The target is a DUF1320 domain-containing protein from Pasteurellaceae, possibly one domain of a longer chain. Its site is a mostly helical surface that mixes charged side chains with aliphatic and aromatic ones.

Target sequence: MYVTIDELTTAFARKTLVQLSNDEPTATEPNLTVLDTAIKVAEERIDAALRSRYTLPLTQVPTLISQHALTLARYWLYARRPETKMPETVKETYTQAVKELEQIANGKLHLGIAESAVEKSNDLLPDNSEYEVRATQRINTDGY

The binder is a nanobody, numbered sequentially along its chain rather than by an antibody scheme.

Starting design: EVQLVESGGGLVQAGGSLRLSCVASGITIANRVMAWYRQPPGNERDWVATIVGRGTFYADSVKGRFTVSRDNAKNTLYLQMNSLEPEDTATYYCWDFELNIWGQGTLVTVSS

The predicted pose of the binder on its target:
């Protein structure tokens, strides 16, 4: 588990969660089943990115992973109601979260926790990593 | 250009079964969050099922009757619909979570 319902309701406005998680316009409480589904969808997406490099479930959940889980859960809540306009900030933060998850999956970004015993780190910290990222589009040179 | 194309809809008797397909082009659907939605006549679209990683998630109204799956080799998302009821009559849409794109839909009509 990367994030709880309590963390979700602390991170985002309650009125927004009530509106996004209910089909009835008169609802006054968040639909906890819908919120739990949003969290589970987000967690499964994160696990898909981590599975090749980390033993799951994680024994230590980095703050970055909890932040991505919140971002993805919010995106799903908006997306599940296609008639509700999605704010540009929600889409932008989602896009960045997926980009960072893919960098974790291919070894360009490290979580600072133990990796799977069979996983090789493909992240050698080259001396020219920042400049080379600007000069090339290679997938293994975009970080470190 | 990314496209999702649904097929497999049609007329079916109550209690029957139908399998919908959604063929994706322009993206590889493996490991993506994808979903089925449906729009009953005169109503808004309702969420039906989501597939992500190893997880599948269903609306309460379809649990135990519908199964979402995908075939990565064919780049195709499926919705197996069993024990169909007249209230399942709707246009069914395939949806890609990450790009927020929809297919054109396929009509399912369940007669009593």
């Amino acid at each position: 588990m990367y994030v709880t319902i309590d963390e979700l309701t602390t991170a985002f406005a309650r009125k927004t969660l009530v509106q996004l998680s209910n089909d009835e316009p008169t609802a006054t409480e968040p639909n906890l089943t819908v919120l739990d589904t949003a969290i589970k969808v987000a967690e499964e997406r994160i696990d898909a990115a981590l599975r090749s490099r980390y033993t799951l479930p994680l024994t230590q959940v980095p703050t970055l992973i909890s932040q991505h889980a919140l971002t993805l859960a919010r995106y799903w809540l908006y997306a599940r109601r296609p008639e509700t306009k999605m704010p540009e900030t929600v889409k932008e933060t989602y896009t960045q979260a997926v980009k960072e998850l893919e960098q974790i999956a291919n070894g360009k970004l490290h979580l600072g926790i133990a990796e799977s015993a069979v996983e090789k780190s493909n992240d050698l910290l080259p001396d020219n990593s920042e400049y080379e990222v600007r000069a090339t589009q290679r997938i293994n040179t975009d970080g470190y | 250009e990314v496209q999702l194309v649904e097929s497999g809809g049609g007329l079916v008797q109550a209690g029957g079964s139908l399998r919908l397909s959604c063929v994706a082009s322009g993206i590889t659907i493996a490991n993506r969050v994808m979903a089925w939605y449906r729009q009953p006549p005169g109503n808004e679209r309702d969420w039906v099922a989501t597939i992500v990683g190893r997880g599948t998630f269903y609306a309460d109204s379809v649990k135990g009757r519908f199964t979402v799956s995908r075939d990565n080799a064919k780049n195709t998302l499926y919705l197996q619909m069993n024990s169909l009821e007249p209230e399942d009559t709707a246009t069914y849409y395939c949806w890609d979570f990450e790009l927020n794109i929809w297919g054109q839909g396929t009509l399912v009509t369940v007669s009593s």

All structures and outcomes here are computed, not measured, and real binding may differ. Each step alters the working design, the best so far, and is judged against it.

Problem: Explain whether changing Phe57 to Met, in CDR2, gains or loses predicted affinity.

Solution: It loses a great deal. Phe57 lies against target Thr37, Lys40, Val41 and Glu44, while the methionine variant has no reliable placement. A flexible chain probably cannot cover this helical surface as a flat ring does.

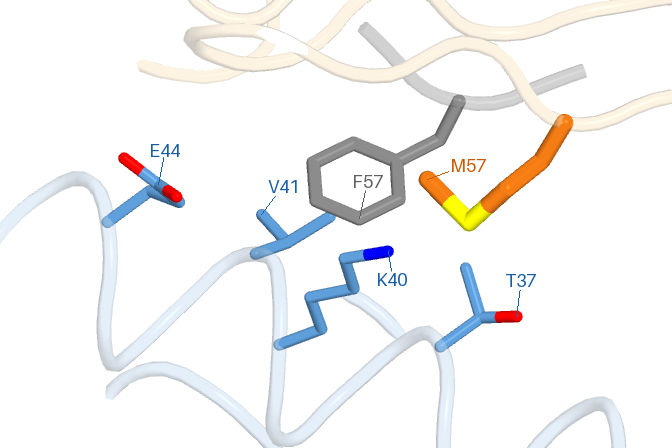
Phe57 to Met beside target Thr37, Lys40, Val41 and Glu44, with the old side chain gray, the new one orange and the target's residues blue. Dashes in these pictures mark polar contacts in a single prediction; the discussion ignores those that don't recur across predictions.

Problem: True or false: Arg54 to Tyr, in CDR2, would boost predicted affinity.

Solution: False; it goes down. Arg54 rests against target Arg51 despite their shared positive charge. Tyrosine removes that potential repulsion, yet the binding pose becomes uncertain, so charge alone does not explain the result.

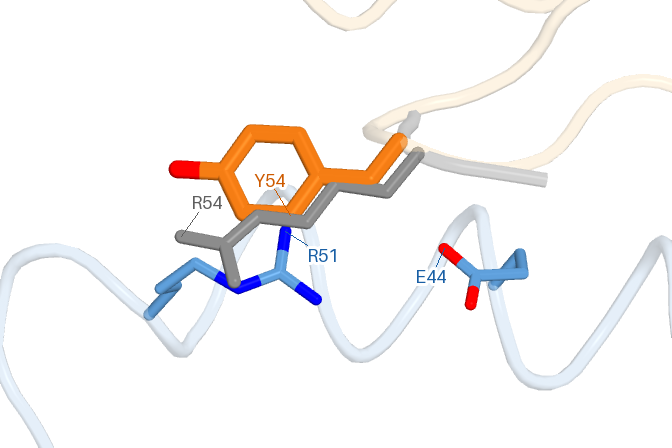
Arg54 to Tyr, with target Glu44 and Arg51.

Problem: Rate Phe57 to Leu as positive, negative or null for predicted affinity.

Solution: Strongly negative, most likely. Leucine is hydrophobic, but the model cannot settle on a complex. The target patch around Val41 seems to ask for the ring's shape as well as its greasiness.

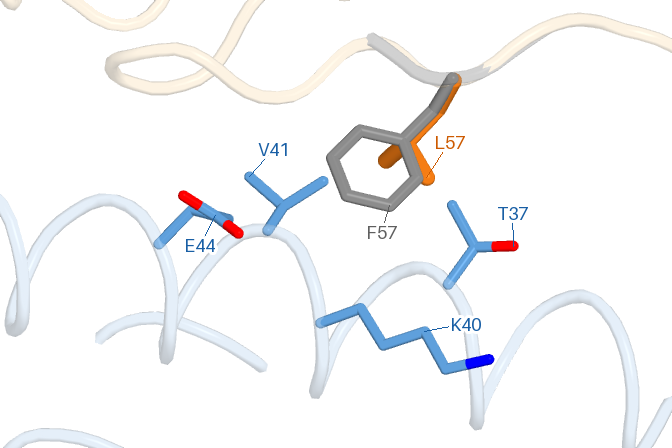
Phe57 to Leu, overlaid on the working design's pose, with target Thr37, Lys40, Val41 and Glu44.

Problem: Indicate whether Val52 to Phe in CDR2, with Leu99 to Ala in CDR3, raises, lowers or preserves predicted binding.

Solution: The pair lowers it sharply. Val52 nestles against target Val41, Glu44 and Arg45, whereas Leu99 has no lasting contact. No dependable pose remains. Crowding at position 52 is plausible, but the replacements cannot be judged separately.

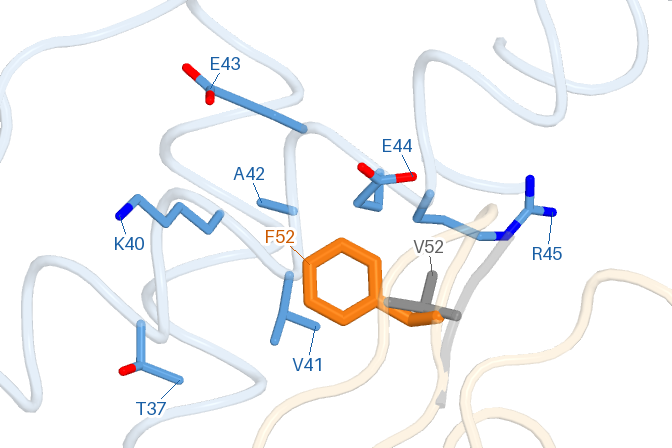
Val52 to Phe, overlaid on the working design's pose, with target Thr37 and Lys40 through Arg45.

Problem: Does Ala30 to Arg in CDR1, with Phe97 to Tyr in CDR3, gain or lose predicted affinity?

Solution: It loses affinity. Ala30 does not consistently reach the target. Phe97 touches target Tyr75, Trp76 and Tyr94, and makes a backbone hydrogen bond with Tyr75. The variant's placement is uncertain, and either replacement could be responsible.

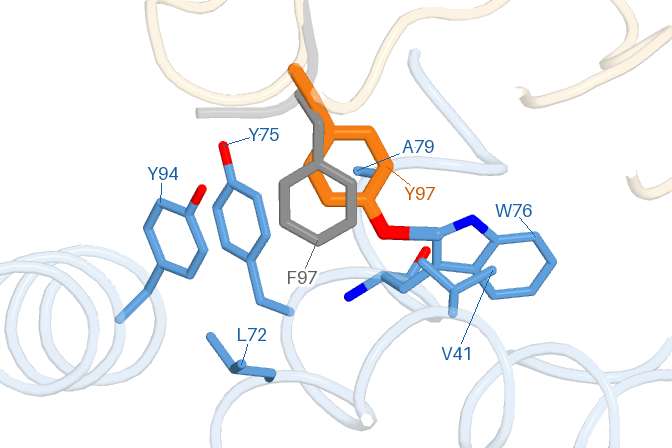
Phe97 to Tyr, with target Tyr75, Trp76, Ala79 and Tyr94.

Problem: True or false: Thr28 to Ile in CDR1, with Gly55 to Ser in CDR2, would boost predicted affinity.

Solution: False; it falls steeply, and no convincing complex forms in the model. Thr28 has no regular target partner and Gly55 only grazes target Glu44, so contacts explain little. Glycine may allow a turn that serine strains, though neither replacement is isolated.

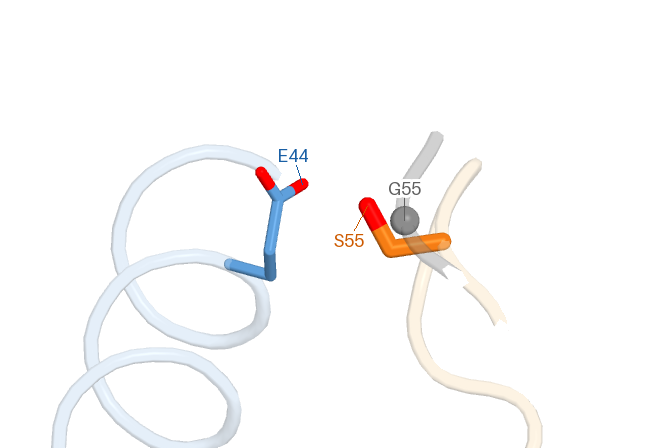
Gly55 to Ser, with target Glu44.

Problem: Rate Arg54 to Leu for its effect on predicted affinity.

Solution: Very negative, most likely. Removing the positive charge beside target Arg51 again leaves the pose unresolved. Arginine's long, polar side chain may suit this charged edge better than either leucine or tyrosine.

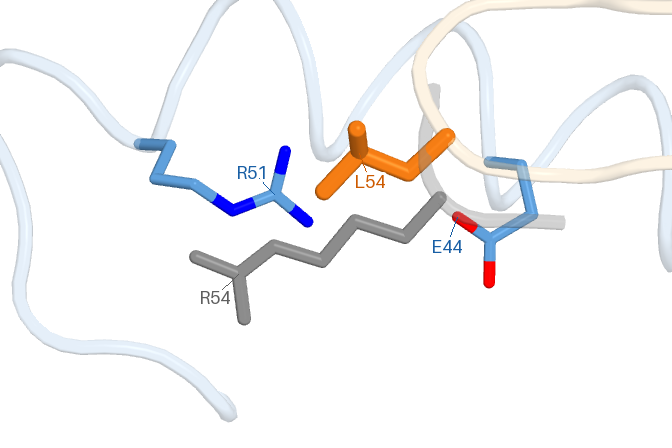
Arg54 to Leu, with target Glu44 and Arg51.

Problem: Indicate whether Val33 to Tyr with Met34 to Leu, both in CDR1, raises, lowers or preserves predicted binding.

Solution: The pair raises it, and both enter the working design. Val33 touches only target Arg45, while Tyr33 also reaches target Val41, which binder Thr50 now leaves. Neither residue at 34 holds a target contact. Elsewhere, binder Gly55 gains a backbone hydrogen bond with target Glu44, and binder Glu44 no longer has its charge close to target Glu83. The ring may fill space better, but credit belongs to the pair.

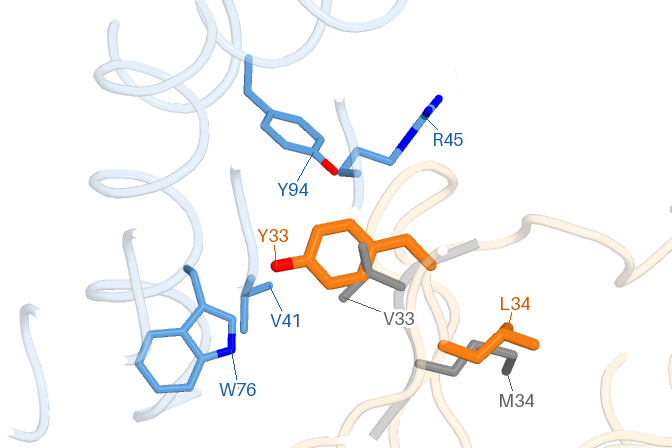
Val33 to Tyr and Met34 to Leu, with target Val41, Arg45, Trp76 and Tyr94.

Problem: Explain whether Phe57 to Ile gains or loses predicted affinity.

Solution: It loses heavily. The ring's packing on target Thr37, Lys40, Val41 and Glu44 gives way to an uncertain pose. Like methionine and leucine, isoleucine offers no broad, flat face.

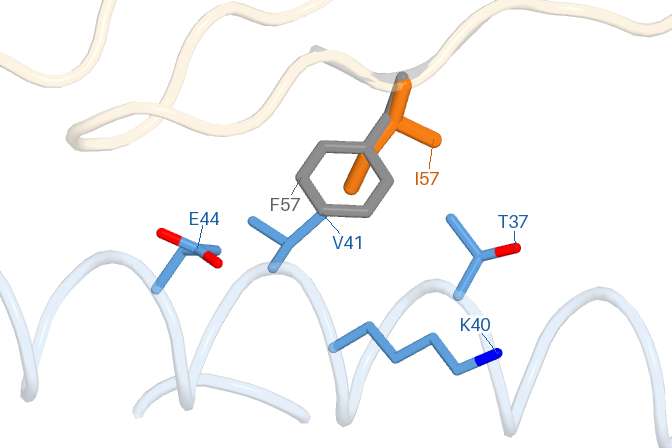
Phe57 to Ile, overlaid on the working design's pose, with target Thr37, Lys40, Val41 and Glu44.

Problem: True or false: Glu98 to Gln, in CDR3, would boost predicted affinity.

Solution: False; it drops greatly. Glu98 forms a salt bridge with target Arg45 and touches target Tyr94 and Val98, though it sits near target Glu102. Glutamine has a similar shape but no charge, and yields no trustworthy pose. The attraction apparently outweighs the nearby repulsion.

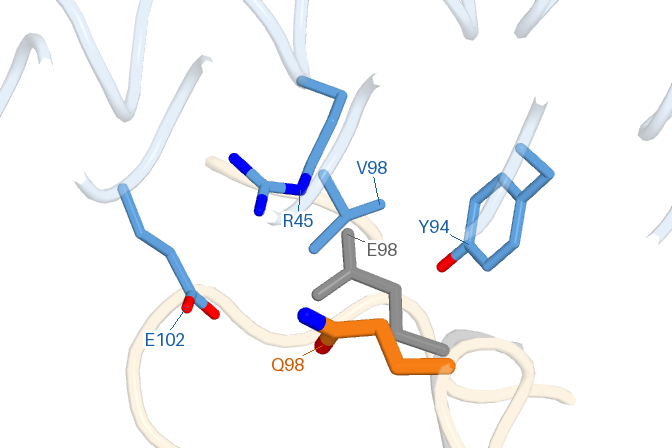
Glu98 to Gln, with target Arg45, Tyr94, Val98 and Glu102.

Problem: Rate Asn100 to Glu, in CDR3, as positive, negative or null for predicted affinity.

Solution: Strongly positive, most likely, and it is carried forward. Asn100 has no stable partner. Glu100, longer and negatively charged, forms a salt bridge with target Lys91 and a hydrogen bond with target Tyr75. These seem to more than repay the loss of Gly55's hydrogen bond and of binder Trp95's contact with target Ala79.

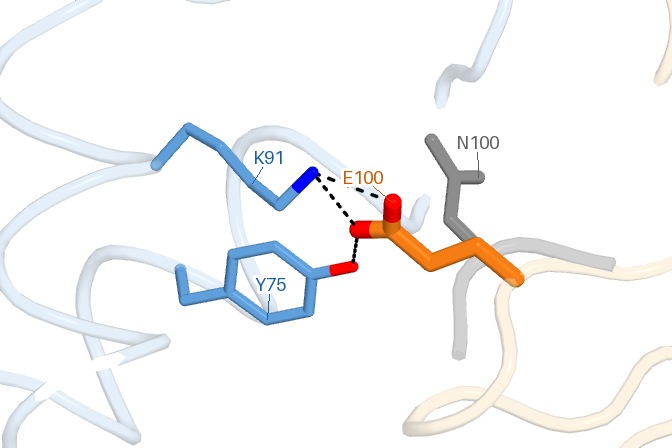
Asn100 to Glu, with target Tyr75 and Lys91.

Problem: Indicate whether Tyr33 to Ile raises, lowers or preserves predicted binding.

Solution: It lowers it substantially. Isoleucine still touches target Val41 and Arg45, but binder Glu98 stops packing against that arginine and Glu100 loses its hydrogen bond to target Tyr75. The ring may therefore help hold CDR3 in position.

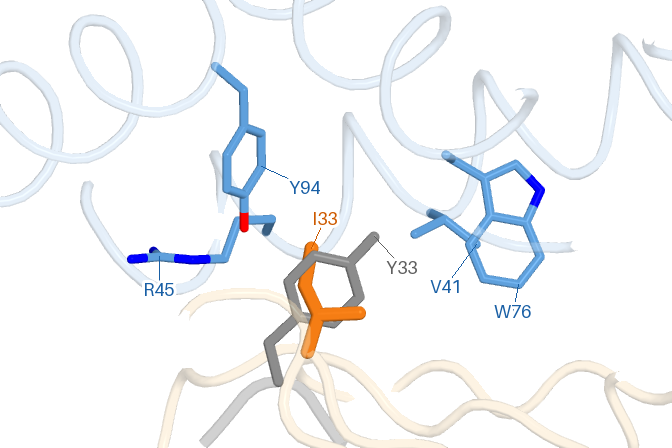
Tyr33 to Ile, with target Val41, Arg45, Trp76 and Tyr94.

Problem: With Tyr33, Leu34 and Glu100 now present, does Phe57 to Leu gain or lose predicted affinity?

Solution: It again loses a great deal, and the pose is undetermined. The added contacts elsewhere apparently cannot substitute for the ring's packing around target Val41.

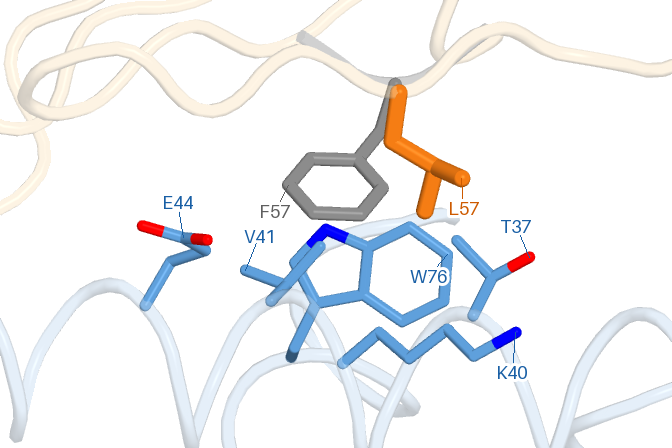
Phe57 to Leu, overlaid on the working design's pose, with target Thr37, Lys40, Val41, Glu44 and Trp76.

Problem: True or false: Phe97 to Tyr, on its own, would boost predicted affinity.

Solution: True, it goes up, and Tyr97 joins the working design. Phe97 at this point only packs against target Tyr75, Trp76 and Ala79. Tyr97 still lies against Trp76 and Ala79, restores the backbone hydrogen bond with Tyr75, and adds one to Trp76, presumably through its hydroxyl. The earlier loss with Tyr97 may reflect the accompanying Arg30 or the different background.

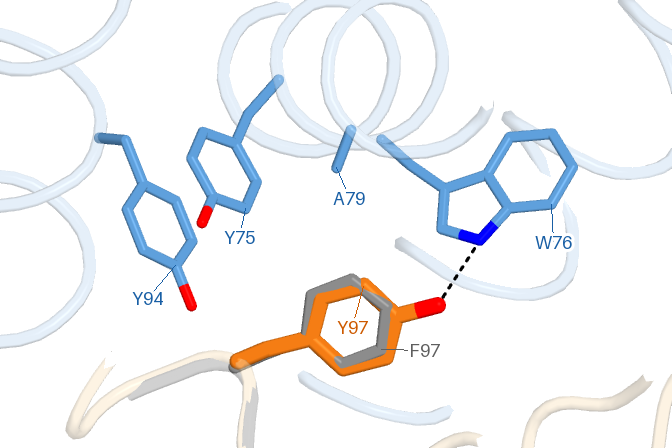
Phe97 to Tyr, with target Tyr75, Trp76, Ala79 and Tyr94.

Problem: Rate Tyr33 to Phe for its effect on predicted affinity.

Solution: Null, most likely, so Tyr33 stays. Phenylalanine keeps the contacts with target Val41 and Arg45, although binder Trp102 slips away from target Pro82. Set beside isoleucine, this suggests that the ring matters and the hydroxyl is dispensable.

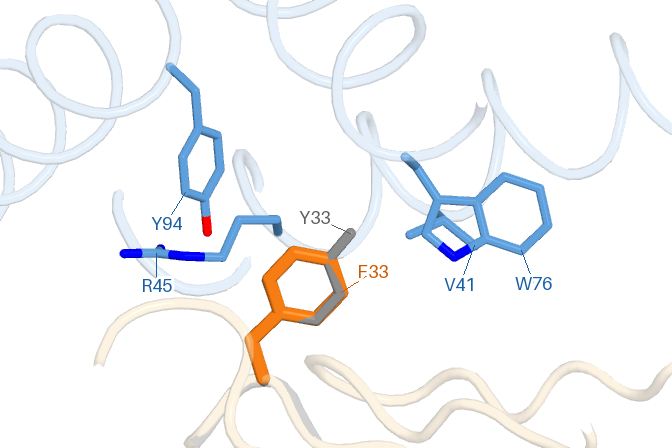
Tyr33 to Phe, with target Val41, Arg45, Trp76 and Tyr94.

Problem: Indicate whether Val52 to Tyr raises, lowers or preserves predicted binding.

Solution: It lowers it severely, leaving no credible pose. Valine's place against target Val41, Glu44 and Arg45 is probably too tight for a ring, which also fits the earlier variant carrying Phe52.

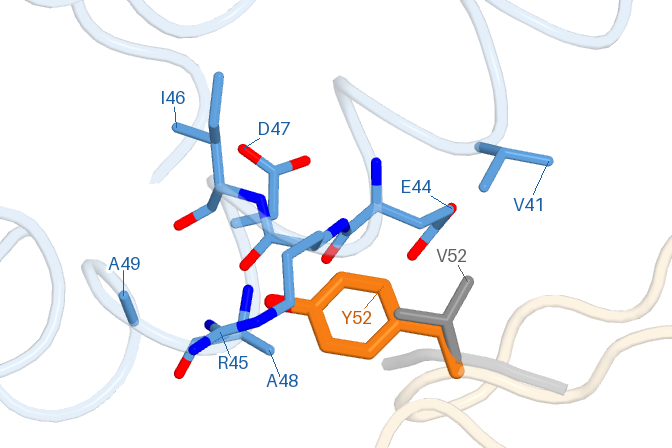
Val52 to Tyr, overlaid on the working design's pose, with target Val41 and Glu44 through Ala49.

The best design overall carries Val33 to Tyr, Met34 to Leu, Phe97 to Tyr and Asn100 to Glu. Its interface is modelled with confidence, and it is predicted to bind far better than the start.

Final design: EVQLVESGGGLVQAGGSLRLSCVASGITIANRYLAWYRQPPGNERDWVATIVGRGTFYADSVKGRFTVSRDNAKNTLYLQMNSLEPEDTATYYCWDYELEIWGQGTLVTVSS

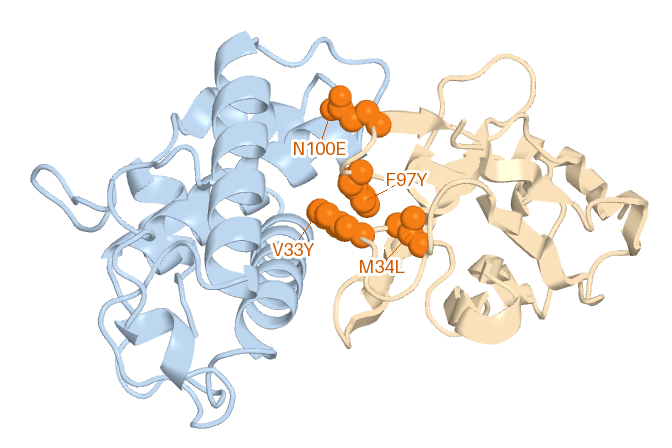
The whole final complex, with the target pale blue, the binder pale orange and the side chains that differ from the start as orange spheres.

The predictions favor a binder that covers the target helix around Val41 with phenylalanine at 57, tyrosine or phenylalanine at 33, and a compact valine at 52. In CDR3, they favor Tyr97 against target Trp76, with glutamates at 98 and 100 facing target Arg45 and Lys91. Framework residues Tyr37, Trp47 and Trp102, never varied here, complete the interface between target Trp76 and Pro82. The predictions argue against non-aromatic side chains at binder positions 33 and 57, rings at 52, neutralizing Glu98, and trading Arg54 for leucine or tyrosine merely because it sits near a like charge.